The target is a bacterial response regulator.

Target sequence: MAVGDFMKASSKKTKRVSHPSKPTKTKILVIDDDSAVAEMLRNYLGGKRCFVVLSASTGGEGIQQAIEQMPDLILINTRLSDMNGLDVHEHLKQNSGTRAIPVIYISSFSSLRIIEQATKQGAKGFFMKPFTLSNIYTKMASVLQMSQPVH

Starting minibinder sequence: MSEETREFFERVERLLERLRSLDPDHREEVKAAMLRTMAAALERAEAAGDEEAARRIRRYMEEVREA

Computed backbone of the complex, before any changes:
């Protein structure tokens, strides 16, 4: 809710500086049933002021938020309470509005099956817990520069 | 060798082939995840006294490092 209003549907879509009143913030969706991950990212990225972190605690909620909020990047836990996080990604790829959103996985345990599936689905990164926030941020920054679409 | 063990090594083989098509940064992340997973499998094989599996896992881990 607040994120949508934050932008204010401003008709001042000017190509120039001005402001889109404020610098457009990069929107990150975290899908993890452990709220600690989203909270850690929110605290870490909040100090940088160019990010908004959205969170979903279930795969279904995550899919709904991805469609409604159109985040710039999604972090998905491979294991969620209601579904396999890899199935969340697969669902997003079937929707033309969300299929281009880059996905990075985070995982609590090792499984070659999961690594193989994530790679086949085109994940942009895969991190095992425990991970450092700086490593995740570095990957996010790299991926976001590469997902410049434009034309 | 159990069915699970055979599937494990078949996946390693498929992932080794896939590593070549990944961007360099992503390749290193996948290699790191593979090596952590395989190290855990190696520990289990060693604890079980399965020397054949342990030797195969070590050999594959070396291939992953060099991919």

All structures and binding effects described here are computed predictions rather than measurements.

Would E29→A + R36→Q, in binder helix 2, be considered an affinity-maturing change?

Prediction: No, it erodes affinity. A29 gives up the salt bridge to target K139 and the packing against F127. Q36 still touches target M128 but loses the hydrogen bond to the K129 backbone. Either loss could be responsible. The starting design remains the template, the best design so far, on which each mutant is built.

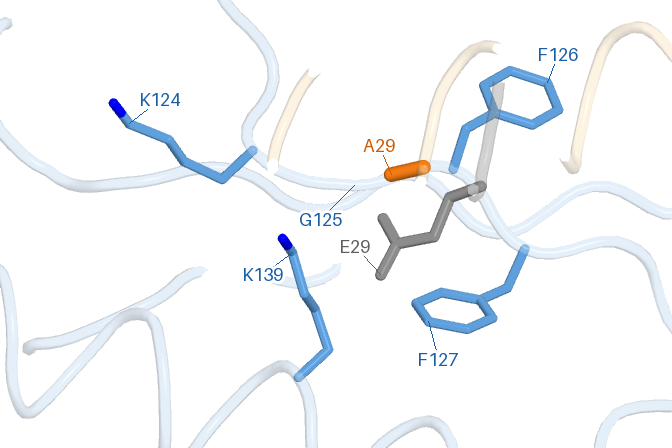
E29→A near target F127 and K139, with the old side chain gray, the new one orange and target residues blue. Here and below, any dashes link polar atoms that lie close in one sampled model; the discussion ignores those that don't recur across predictions.

How does the helix 1 mutant L15→Q + R18→F bind compared with the template?

Prediction: Far more weakly. In the template, L15 lies against target L112, I115 and E116, and R18 against T119 and K120. The mutant cannot be placed reliably, so its contacts are unknown, but burying a polar amide against hydrophobic side chains may be costly.

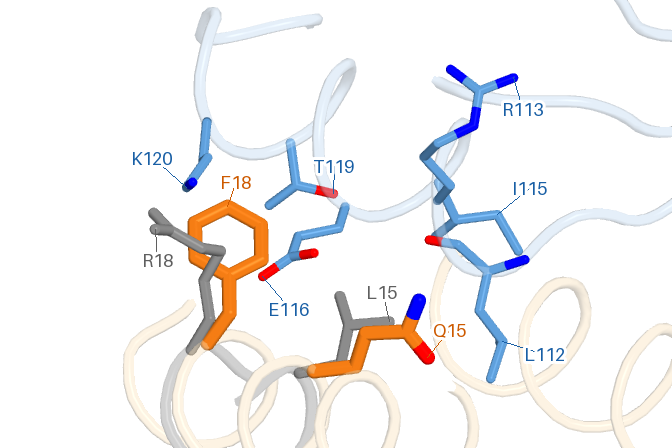
L15→Q + R18→F overlaid on the template's pose, near target L112, I115, T119 and K120.

Does V12→A + T37→V improve binding to the target?

Prediction: Yes, and this mutant becomes the template. In helix 2, V37 gives up threonine's hydrogen bond to target S110 but still fits against S110, S111 and L112. Binder E29 also gains a hydrogen bond to the target F126 backbone. Position 12 only grazes the target either way, so a similarly shaped, less polar residue at 37 is the likelier cause, though neither replacement is tested alone.

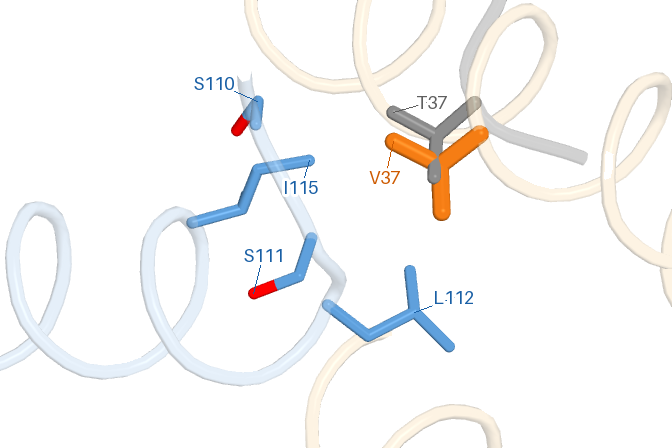
T37→V beside target S110, S111 and L112.

Would D25→Q + A33→T + R36→L, all in helix 2, mature affinity?

Prediction: No, affinity falls. Position 25 stays peripheral, and T33 keeps alanine's contacts with target I115, F126 and M128. L36 cannot hydrogen-bond to the target K129 backbone, while binder H26 loses its contact with G125 and E29 its bond to F126. The bulkier threonine may be nudging the helix away.

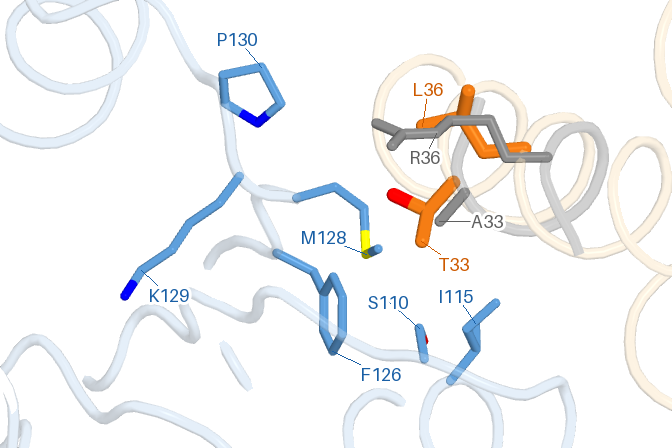
A33→T + R36→L near target I115, F126, M128 and K129.

How does R11→H + D25→S + V30→I bind relative to the template?

Prediction: More tightly, and all three replacements carry forward. In helix 1, H11 trades a salt bridge with target E116 for a hydrogen bond and removes a positive charge from beside target R113. In helix 2, S25 gains a hydrogen bond to target K139, and I30 packs against target I115 and F126, where valine hardly reached the surface. Reduced repulsion, the new bond and fuller packing could each contribute.

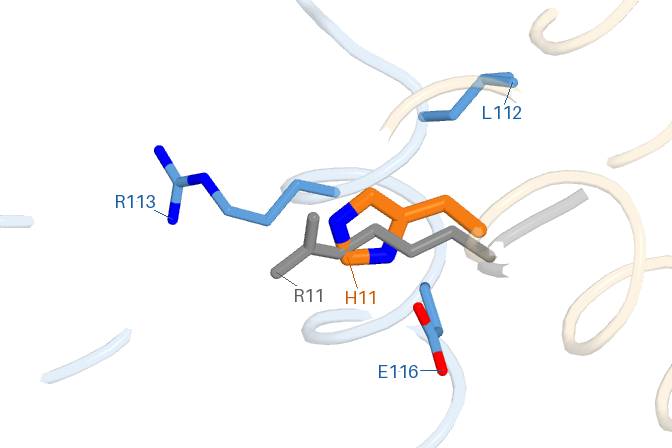
R11→H beside target L112, R113 and E116.

Does F8→G + R18→A + E29→R improve binding?

Prediction: No, it makes binding much worse, and no dependable bound structure emerges. The replacements remove side chains that cover target L112, T119 and K120, and put a positive charge where glutamate paired with target K139. Glycine may also destabilize helix 1.

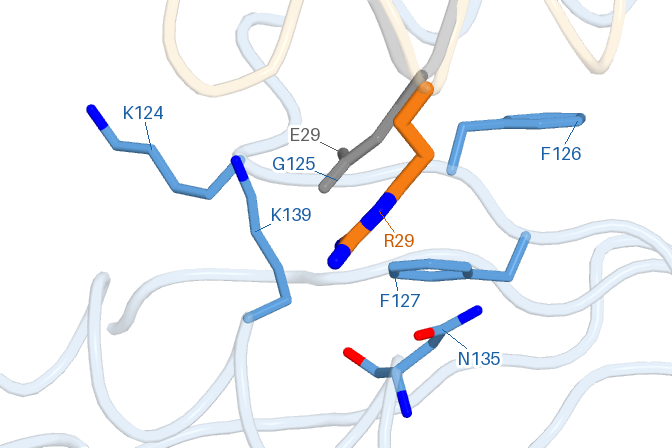
E29→R overlaid on the template's pose, near target F127 and K139.

Would A12→I + V37→S count as affinity maturation?

Prediction: No, it erodes affinity severely. The mutant's placement is uncertain, but serine probably cannot reproduce valine's packing against target S110, S111, L112 and M128. Isoleucine might also crowd position 12, at the edge of the interface.

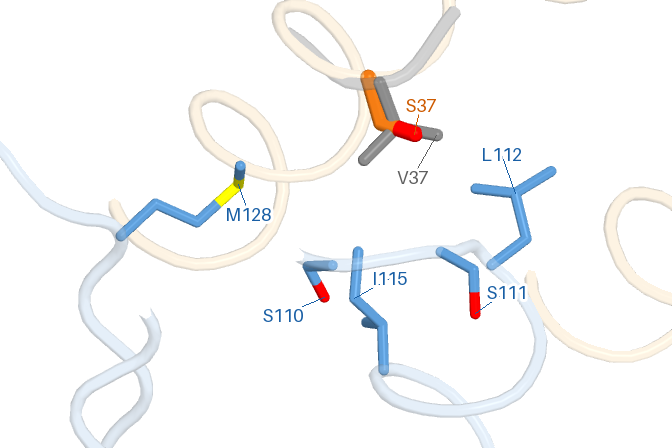
V37→S overlaid on the template's pose, near target S110, S111 and L112.

How does H26→L + R59→G compare with the template in binding?

Prediction: It binds more tightly and becomes the new template. In helix 2, L26 stays against target G125 but loses histidine's contact with K124 and hydrogen bond to the A123 backbone. In exchange, binder E29 regains its bond to the target F126 backbone, and I30 reaches target T119. Position 59, in helix 3, has no lasting target contact, so the gain plausibly reflects better seating of helix 2.

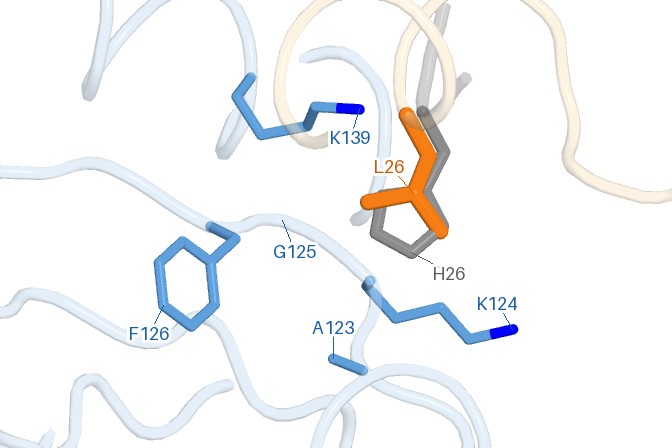
H26→L beside target A123, K124 and G125.

Does E10→G + L22→M improve binding?

Prediction: No, it is roughly neutral, and the template is kept. Position 10 in helix 1 does not engage the target, and M22 in the loop rests on target T119 as leucine does. An added contact between binder V37 and target M128 brings no evident benefit.

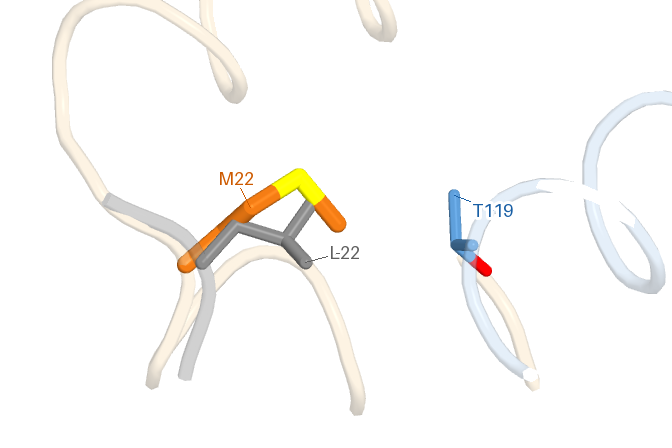
L22→M beside target T119.

Would R14→S + R18→E, in helix 1, be an affinity-maturing change?

Prediction: No, affinity drops sharply, and the binder has no well-defined placement. In the template, R14 forms a salt bridge with target E116, while R18 hydrogen-bonds to T119 and lies along K120. Glutamate might seem a good partner for that lysine, but the arginines' reach and positive charge near E116 may matter more.

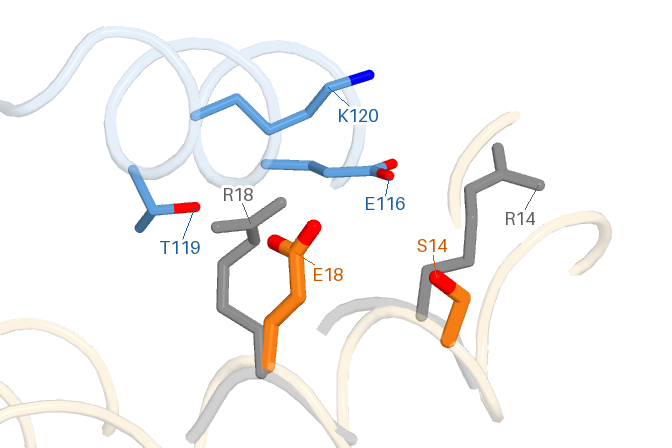
R14→S + R18→E overlaid on the template's pose, near target E116, T119 and K120.

How does the helix 2 mutant I30→L + A33→G + R36→Q bind compared with the template?

Prediction: Much more weakly. L30 loses target I115, G33 only skims the patch that alanine's methyl group fills, and Q36 lacks the bond to the target K129 backbone. These losses on successive helical turns probably add up.

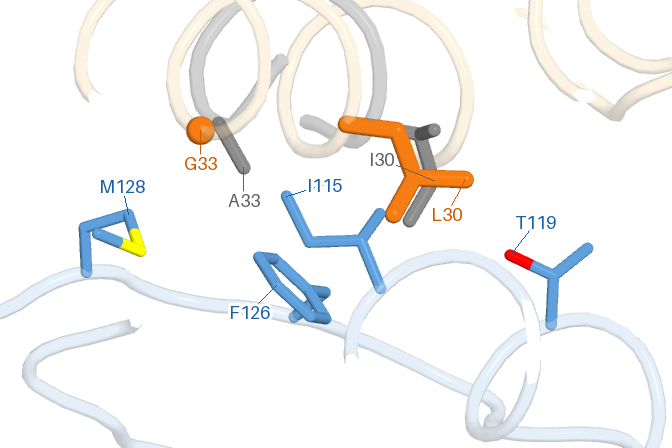
I30→L + A33→G near target I115, T119, F126 and M128.

Does M1→F + D23→T strengthen binding?

Prediction: No, binding is about the same, so neither is kept. Both are loop positions. Residue 1 makes no stable target contact in either form, and T23 loses only a glancing approach to target K139. Binder M38 also slips off target L112, at little apparent cost.

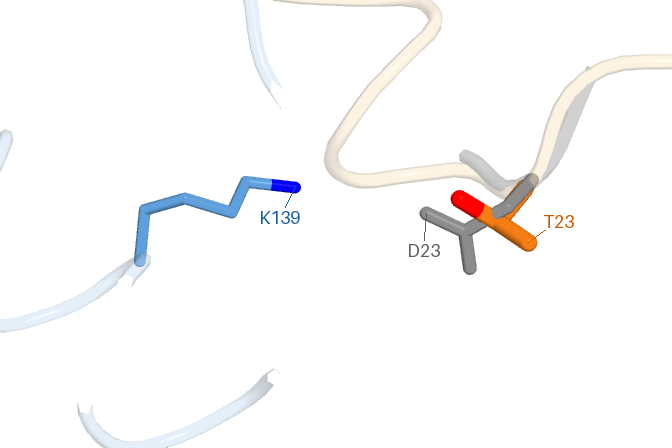
D23→T near target K139.

Would E29→Y + M34→V, in helix 2, mature affinity?

Prediction: No, it lowers affinity. Y29 still lies against target F127 and K139 but forms neither the salt bridge nor the F126 backbone bond. The shorter V34 keeps target I115 and loses L112, while binder I30 comes away from I115 and F126. Polar and packing losses may both play a part.

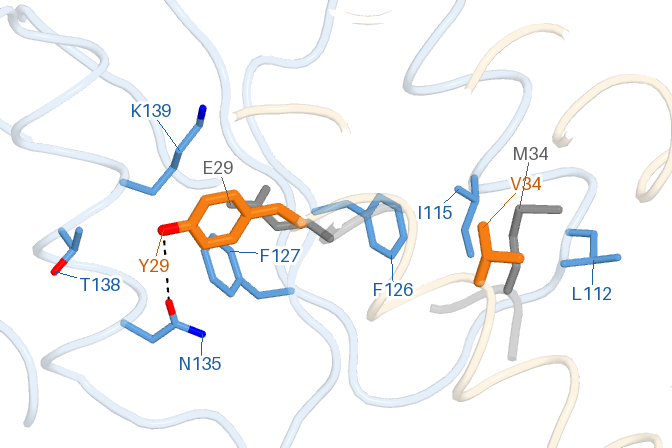
E29→Y + M34→V near target L112, I115, F127 and K139.

How does R18→Y + I30→L + R36→K bind relative to the template?

Prediction: Far more weakly. K36 preserves arginine's contacts with target M128 and K129, which points toward the other replacements. Y18 loses the hydrogen bond to target T119 and the contact with K120, and L30 scarcely reaches target I115. Binder S25, L26 and E29 lose interactions too.

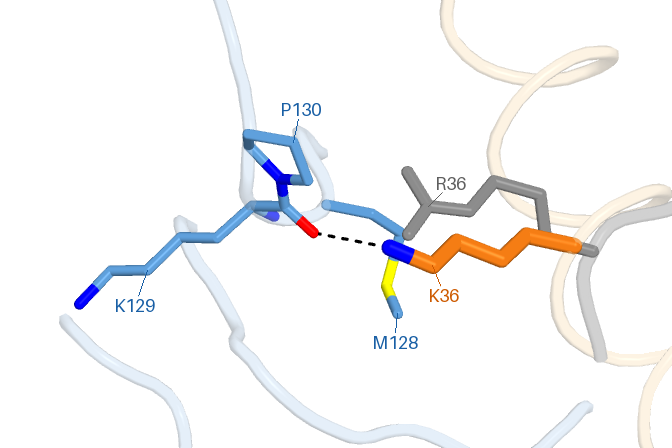
R36→K beside target M128, K129 and P130.

Does E29→Q + I30→R + R36→Y improve binding?

Prediction: No, it makes binding far worse, leaving no trustworthy model of the complex. R30 would push a charge into the hydrophobic patch at target I115 and F126, a likely penalty. Q29 cannot form a salt bridge, and Y36 may miss the target K129 backbone.

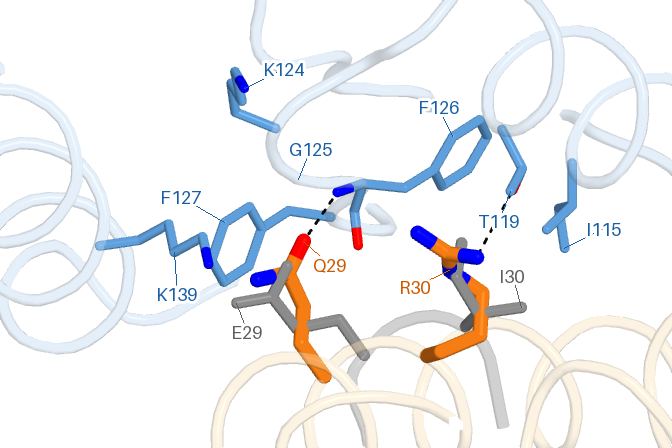
E29→Q + I30→R near target I115, F126 and K139.

Would R18→K + E29→K be considered affinity-maturing?

Prediction: No, it erodes affinity greatly. K18 keeps the charge but loses the hydrogen bond to target T119 and the contact with K120, suggesting that charge alone is not enough there. K29 retains only target F127 and is probably repelled by K139.

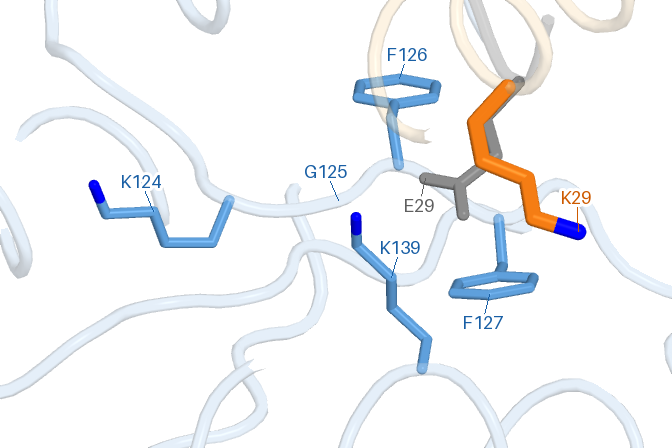
E29→K near target F126, F127 and K139.

How does E29→N + M34→I bind compared with the template?

Prediction: About equally well, and the template stays. N29 keeps the bond to the target F126 backbone but loses F127 and the K139 salt bridge. I34 loses target L112, and binder I30 loses I115 and F126. Compared with the Y29 mutant, this hints that the backbone bond matters more than the salt bridge, though the contacts do not fully explain the tolerance.

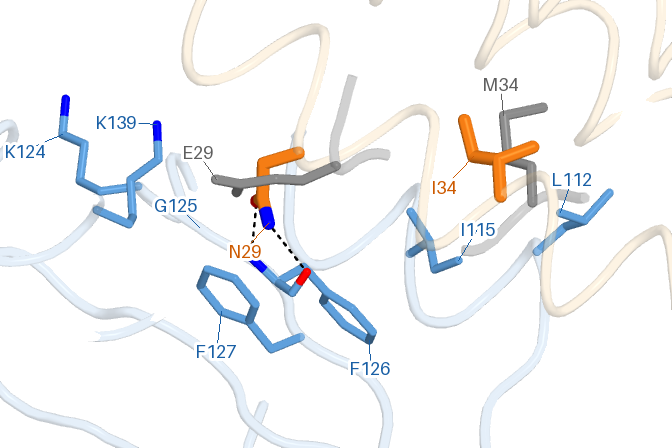
E29→N + M34→I near target L112, I115, F126 and K139.

Does F8→L + A12→V + A33→Q improve binding?

Prediction: No, binding is much worse, and the bound arrangement is unresolved. Glutamine is probably too large for alanine's niche against target I115, F126 and M128, and L8 may cover target L112 less well. V12 merely restores the starting residue, making it a less likely cause.

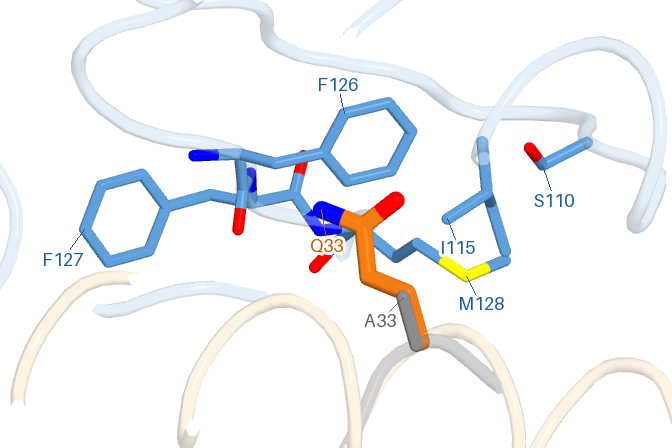
A33→Q overlaid on the template's pose, near target I115, F126 and M128.

The best design overall carries R11→H + V12→A + D25→S + H26→L + V30→I + T37→V + R59→G. It has a confidently modelled interface and is predicted to bind far better than the starting design.

Final sequence: MSEETREFFEHAERLLERLRSLDPSLREEIKAAMLRVMAAALERAEAAGDEEAARRIRGYMEEVREA

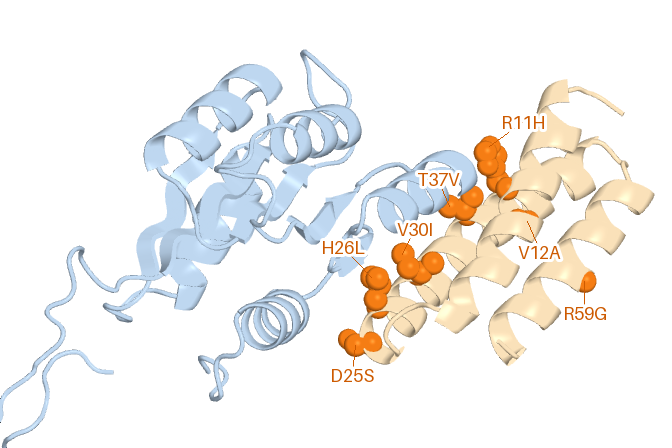
The final complex, with the target pale blue, the binder pale orange and side chains that differ from the start as orange spheres.

The predictions favor hydrophobic cover for target L112, I115 and F126, supplied by binder F8, L15, I30, A33, M34, V37 and M38. Shape appears to count, with isoleucine preferred at 30, alanine at 33 and valine at 37. At the edge, L26 suits target G125, and either leucine or methionine serves at 22.

Around this core, they favor H11 and R14 facing target E116, R18 bonding to target T119, and S25 to target K139. Position 29 is best served by a side chain that hydrogen-bonds to the target F126 backbone, and 36 by a long donor reaching the K129 backbone.

They disfavor polar residues in the core, glycine or added bulk at 33, positive charge at 29, and replacing R18. Because every mutant combines replacements, these preferences at individual positions remain inferences.